# Mutating a minibinder against the UPF0434 protein CMH98_17060

The starting design was an 81-residue helical minibinder set against a helix and neighbouring loops of CMH98_17060, a UPF0434 protein from Gammaproteobacteria. All structures and binding outcomes here were computed, not measured.

Target: MDKQLLSMLVCPLCKGKLKLDNEAGELLCTFDGLAYPLQDGVPVMLESEARRMSEEEKLAKAEQSAKPAASRD

Starting binder: MDPKEFLDINFPNLSEEERKIVERLLEENPELADDKGIKPSEIYKIAEEAAKKEVGEEEAKKIAMAAAVTLWAARAMKKNS

The binder's Ile9, Phe11 and Pro12 lay along the target's Met8 to Pro12 stretch, while binder Pro40 and Ser41 met the loop around target Asp40. Helix 4 ran from target Leu5 across the loop spanning target Gln39 to Leu46. Below, residues belong to the binder unless assigned to the target.

## K39N/K79F

The predicted call on K39N/K79F was reduced binding. Both were loop lysines: Lys39 had grazed target Asp40, and Lys79 had no steady partner. Losing a positive charge near that aspartate may have mattered, but the mutant could not be placed reliably. The starting design remained the current lead.

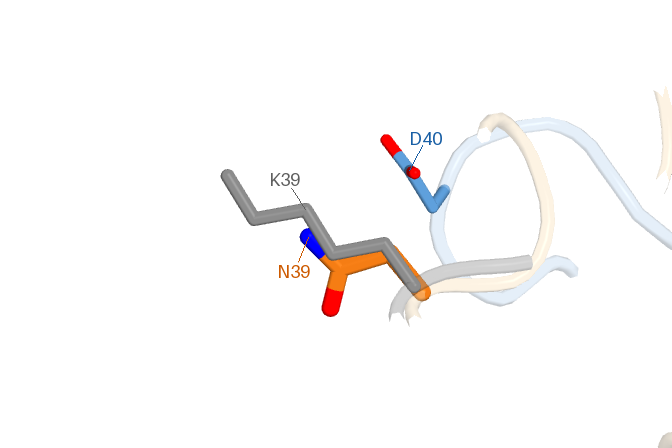
K39N overlaid on the earlier pose, with the old side chain gray, the new one orange and target Asp40 blue. In every panel, a dashed line is a polar contact in that particular model; the discussion ignores those that don't recur across predictions.

## K39E/M65I

The binder bearing K39E/M65I was predicted to engage the target far less tightly than the current lead. Glu39 might have repelled target Asp40, and branched Ile65 might have lacked methionine's reach from helix 4 to target Leu5. Without a trustworthy pose, both ideas stayed speculative.

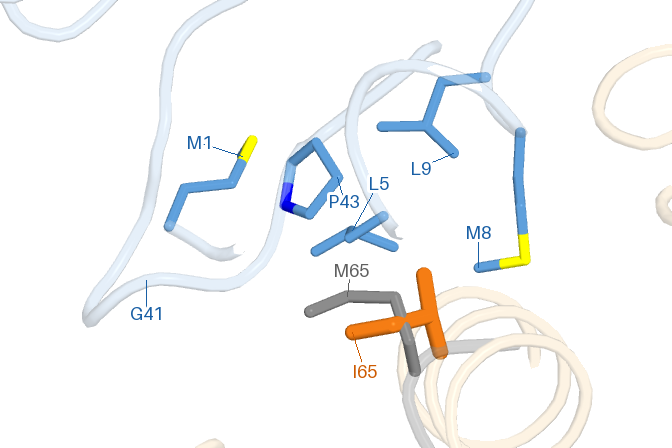
M65I with nearby target residues, including Leu5, Met8 and Pro43.

## F11Y/L14F/P40I/M65I

With F11Y/L14F/P40I/M65I, the modelled hold on the target loosened sharply. The mutations altered side chains resting on target Leu5, Met8, Leu9 and the Asp40 loop all at once. No dependable pose emerged, and no single mutation could be blamed.

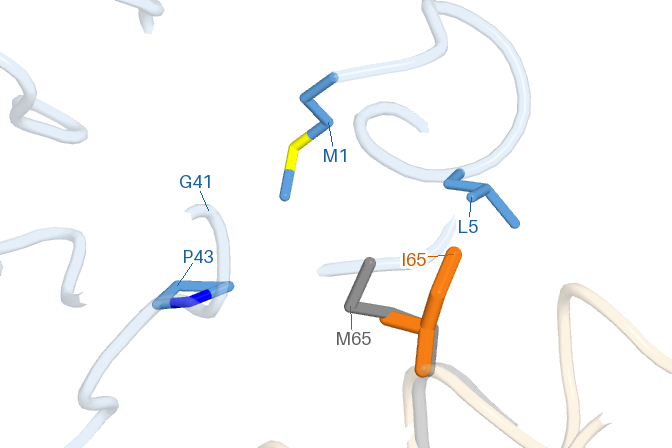
M65I overlaid on the earlier pose, near target Leu5, Gly41 and Pro43.

## K62M/M77A

After K62M/M77A, the binder was expected to hold on about as tightly as the current lead, which stayed. Met62 kept target Met8 and traded target Leu5 for Gln4, while Ala77 scarcely reached target Leu46. New contacts elsewhere, including Phe6 against that leucine, may have compensated.

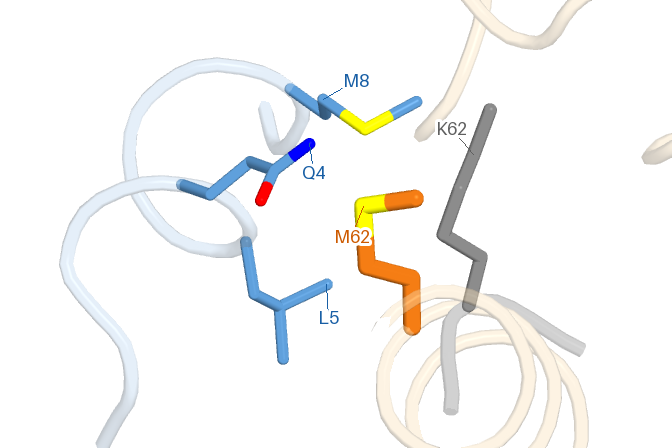
K62M beside target Gln4, Leu5 and Met8.

## I9Y/W72Y

Benchmarked against the current lead, I9Y/W72Y ranked about equally for predicted binding and was not kept. Tyr9 stayed on target Pro12, hydrogen-bonded to its backbone and reached target Lys15. Tyr72 lay against target Gln39 and Val44 but lacked tryptophan's hydrogen bond to the glutamine, so gains and losses perhaps cancelled.

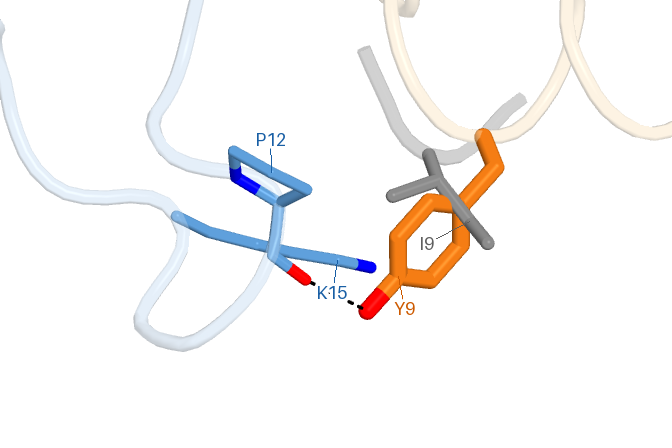
I9Y beside target Pro12 and Lys15.

## L14V/Y44L

For L14V/Y44L, the predicted call was essentially no change in binding. Both sites were peripheral: Val14 brushed target Met8 as leucine had, and Leu44 in helix 3 only skimmed target Val42. Neither mutation was carried forward.

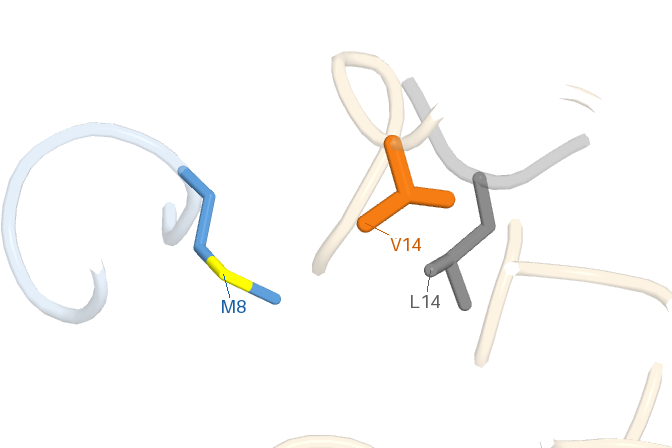
L14V near target Met8.

## K39N/P40V/S41A/A68V

The K39N/P40V/S41A/A68V mutant was computed to engage the target far less tightly than the current lead. Ser41 had hydrogen-bonded to target Asp40, while Pro40 and Ala68 had rested on target Val42. Removing the hydroxyl or crowding that loop could have hurt, though the mutant's placement was too uncertain to tell.

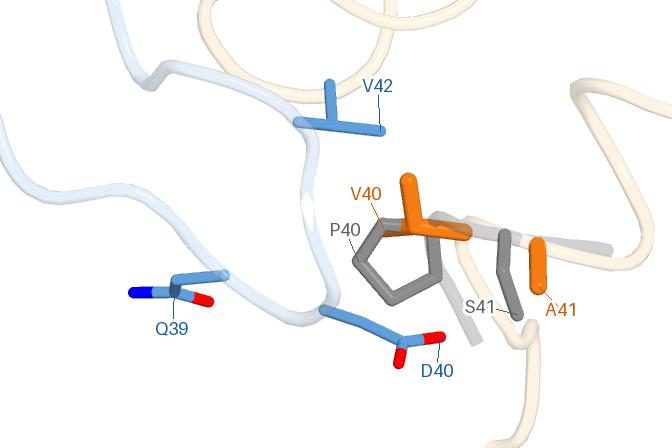
P40V and S41A overlaid on the earlier pose, with target Gln39, Asp40 and Val42.

## K62I/A73N

With K62I/A73N, the predicted hold tightened, and this mutant became the current lead. Ile62 met target Leu5 and Met8, as lysine had. Where Ala73 had touched target Leu46, Asn73 hydrogen-bonded to the backbone of target Pro43 and Met45 and leaned on target Val44. An amide can both donate and accept, which plausibly suited this exposed backbone, although neither mutation was tested alone.

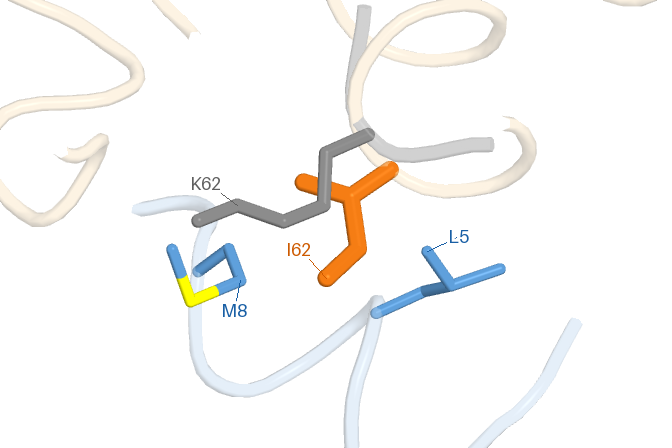
K62I beside target Leu5 and Met8.

## P12L/N73Y

After P12L/N73Y, the binder was predicted to hold on more loosely than the current lead. Tyr73 exchanged the backbone hydrogen bonds for contact with target Leu46, and Leu12 lost proline's packing against target Val10. Neighbouring contacts also rearranged, so either mutation could have contributed.

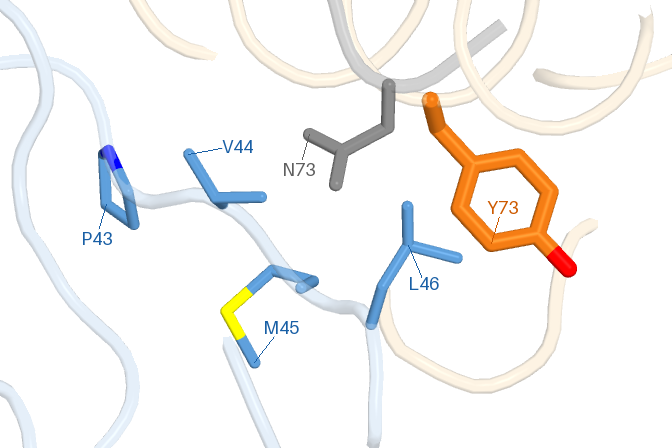
N73Y beside target Pro43 through Leu46.

## I62K/N73F

Against the current lead, I62K/N73F ranked lower for computed binding. The restored Lys62 kept the same partners, whereas Phe73 moved onto target Leu46 and could not hydrogen-bond to the loop. That again suggested a role for the amide, without excluding one for isoleucine.

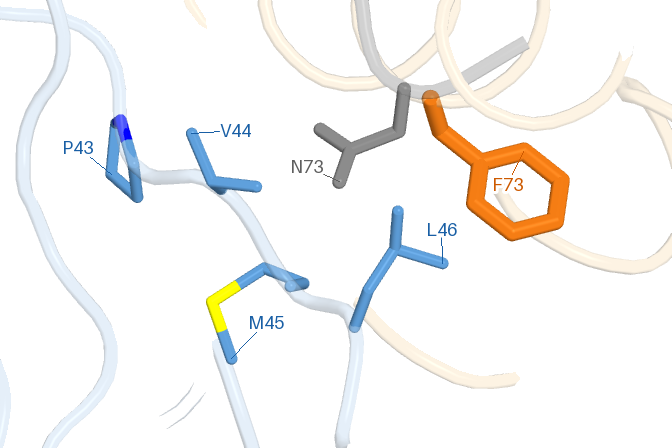
N73F beside target Pro43 through Leu46.

## N10V/A76K

The predicted call on N10V/A76K was enhanced binding, making it the current lead. Val10 preserved asparagine's main-chain hydrogen bond to target Val10 and offered target Met45 a greasier neighbour. Ala76 had hardly reached target Leu46, but the longer Lys76 hydrogen-bonded to target Gln39 and lay across target Val44. Either change may have helped.

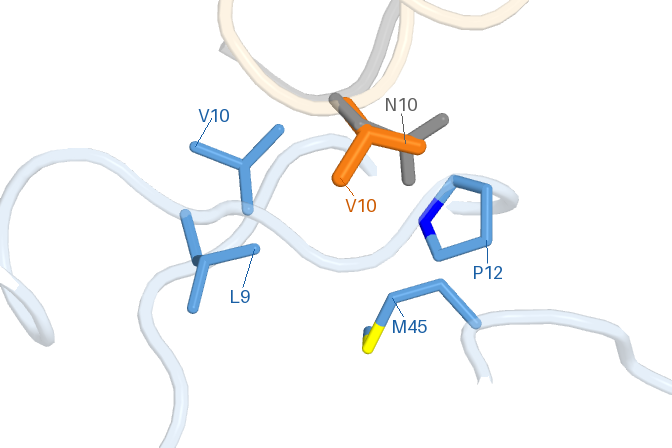
N10V among target Leu9, Val10, Pro12 and Met45.

## P12F/N73F

The binder bearing P12F/N73F was expected to engage the target less tightly than the current lead. Phe12 shifted from target Val10 to Met8, gaining a main-chain hydrogen bond. That apparently failed to offset losing Asn73's hydrogen bonds and nearby packing by Trp72 and Lys76.

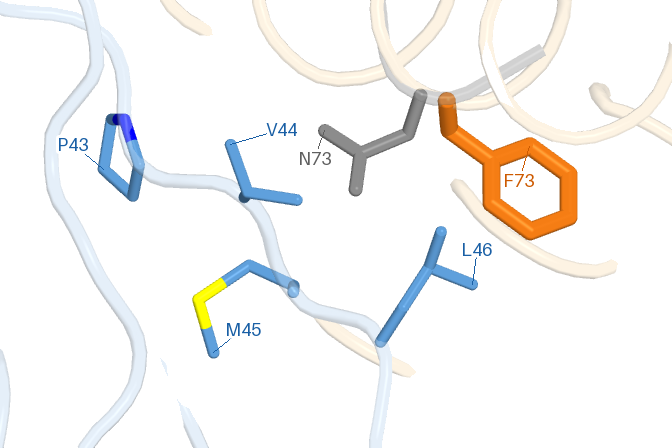
N73F with target Pro43, Val44, Met45 and Leu46.

## I9V/N80I

With I9V/N80I, the modelled hold was about unchanged, and the current lead stayed. The smaller Val9 still reached target Pro12, while Ile80, like asparagine, sat at the fringe near target Ser48 and Glu49.

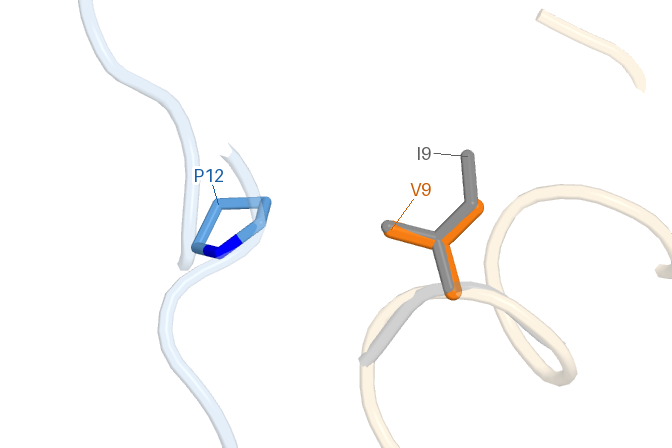
I9V beside target Pro12.

## M1S/V69A

After M1S/V69A, the binder was predicted to hold on more tightly than the current lead, and replaced it. Position 1 had no lasting contact either way. Ala69 kept target Pro43 but gave up target Val42, while Met65 gained both. The smaller side chain may have let helix 4 settle against the loop.

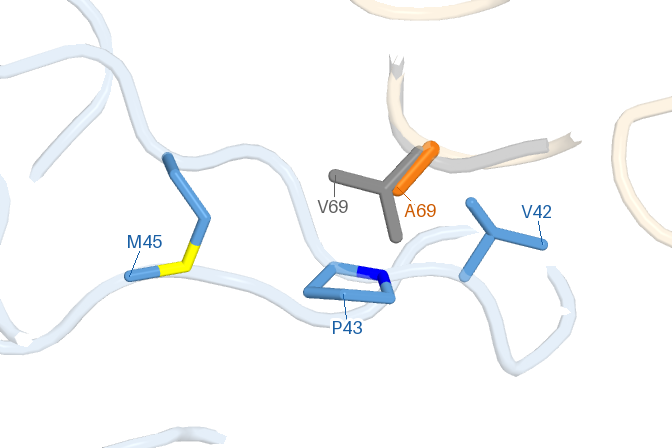
V69A near target Val42, Pro43 and Met45.

## F11D/K76R

Benchmarked against the current lead, F11D/K76R ranked far lower for predicted binding. Asp11 abandoned target Met8 and Leu9, and neighbouring binder Val10 lost its main-chain hydrogen bond. Arg76 left target Gln39 and Val44 for a salt bridge with target Glu49. Putting a charge at a hydrophobic patch seemed the likelier culprit.

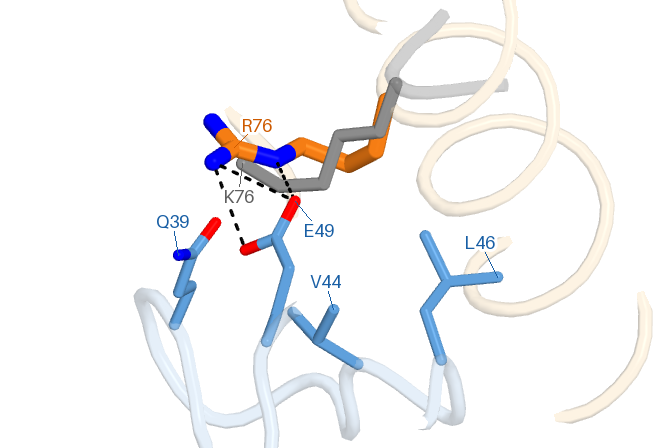
K76R with target Gln39, Val44, Leu46 and Glu49.

## D2S/D8R/N13L/P30A

For D2S/D8R/N13L/P30A, the predicted call was stronger binding, and it became the current lead. Leu13 lost asparagine's hydrogen bond to the backbone of target Ser7 but stayed on target Met8, perhaps as a better hydrophobic match. The other sites had no steady partners, so the contacts did not clearly explain the gain.

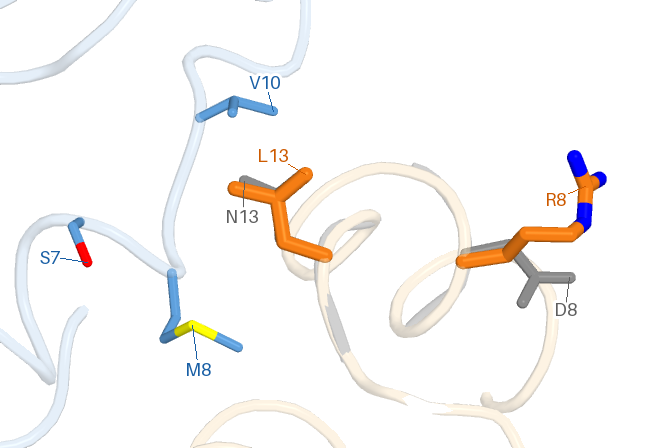
N13L and D8R with target Ser7, Met8 and Val10.

## I9V/F11A

The I9V/F11A mutant was computed to engage the target far less tightly than the current lead. Val9 retained target Pro12, but Ala11 only grazed target Met8 and Leu9. Since I9V had been tolerated in an earlier pairing, the missing phenyl ring was the probable cause.

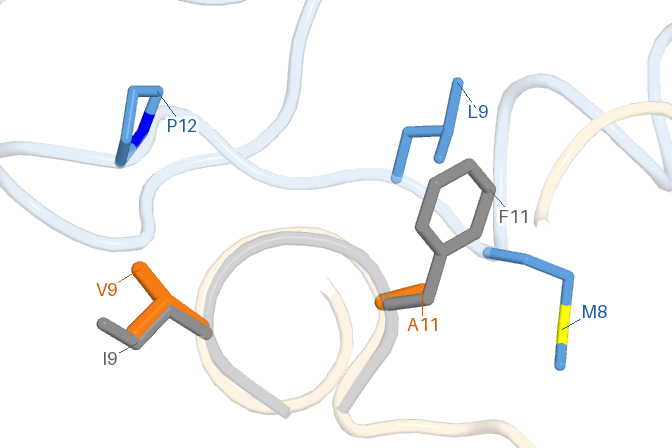
I9V and F11A beside target Met8, Leu9 and Pro12.

## V10N/W72V

With V10N/W72V, the predicted hold loosened relative to the current lead. Asn10 kept valine's contacts, while Val72 stayed on target Val42 but lost the hydrogen bond to target Gln39. Losing the large indole, or restoring polarity beside target Met45, could have been responsible.

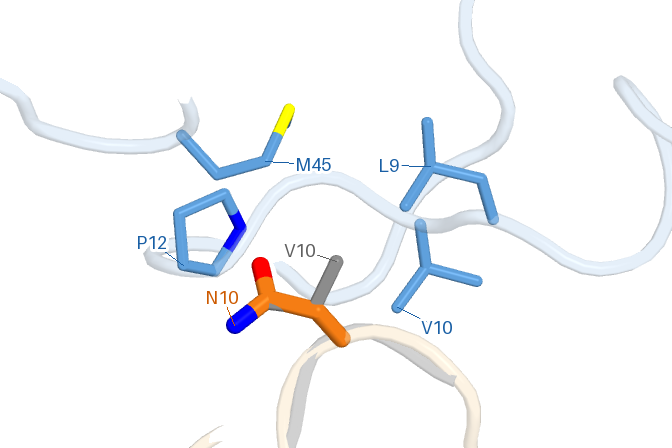
V10N among target Leu9, Val10, Pro12 and Met45.

## The final design and what the target wants

The best design carried M1S/D2S/D8R/N10V/N13L/P30A/K62I/V69A/A73N/A76K. It ranked far above the start for predicted binding, with a confidently modelled interface.

Final binder: SSPKEFLRIVFPLLSEEERKIVERLLEENAELADDKGIKPSEIYKIAEEAAKKEVGEEEAKIIAMAAAATLWNARKMKKNS

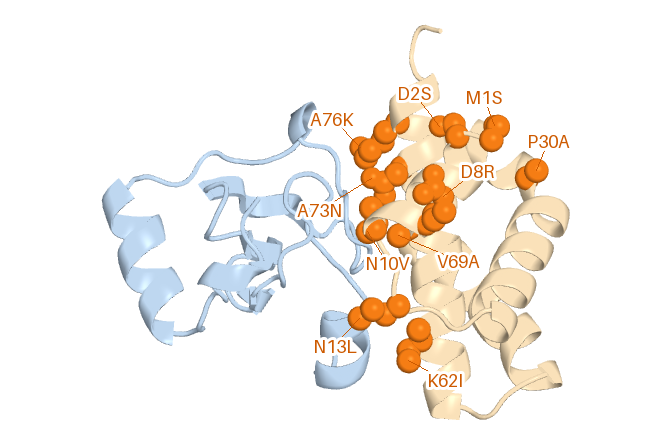
The final complex, with the target pale blue, the binder pale orange and side chains differing from the start as orange spheres.

Because mutations always came in groups, preferences at individual positions remain inferences. The predictions favored hydrophobic cover around target Leu5, Met8 and Leu9, above all from Phe11, supported by Leu13, Ile62 and Met65. Next door, binder Val10 combined main-chain pairing with nonpolar packing against target Met45.

Along the target's Gln39 to Leu46 loop, they favored well-placed hydrogen bonds: Asn73 to the backbone, Trp72 and Lys76 to target Gln39, and Ser41, beside Pro40, to target Asp40. Small alanines at 68 and 69 appeared to leave that loop room.

The changes to avoid, on these predictions, were a small or charged residue at 11 and an aromatic at 73. Combinations that replaced Lys39, Pro40 or Met65 also fared poorly, whereas positions 9, 77 and 80 appeared more forgiving.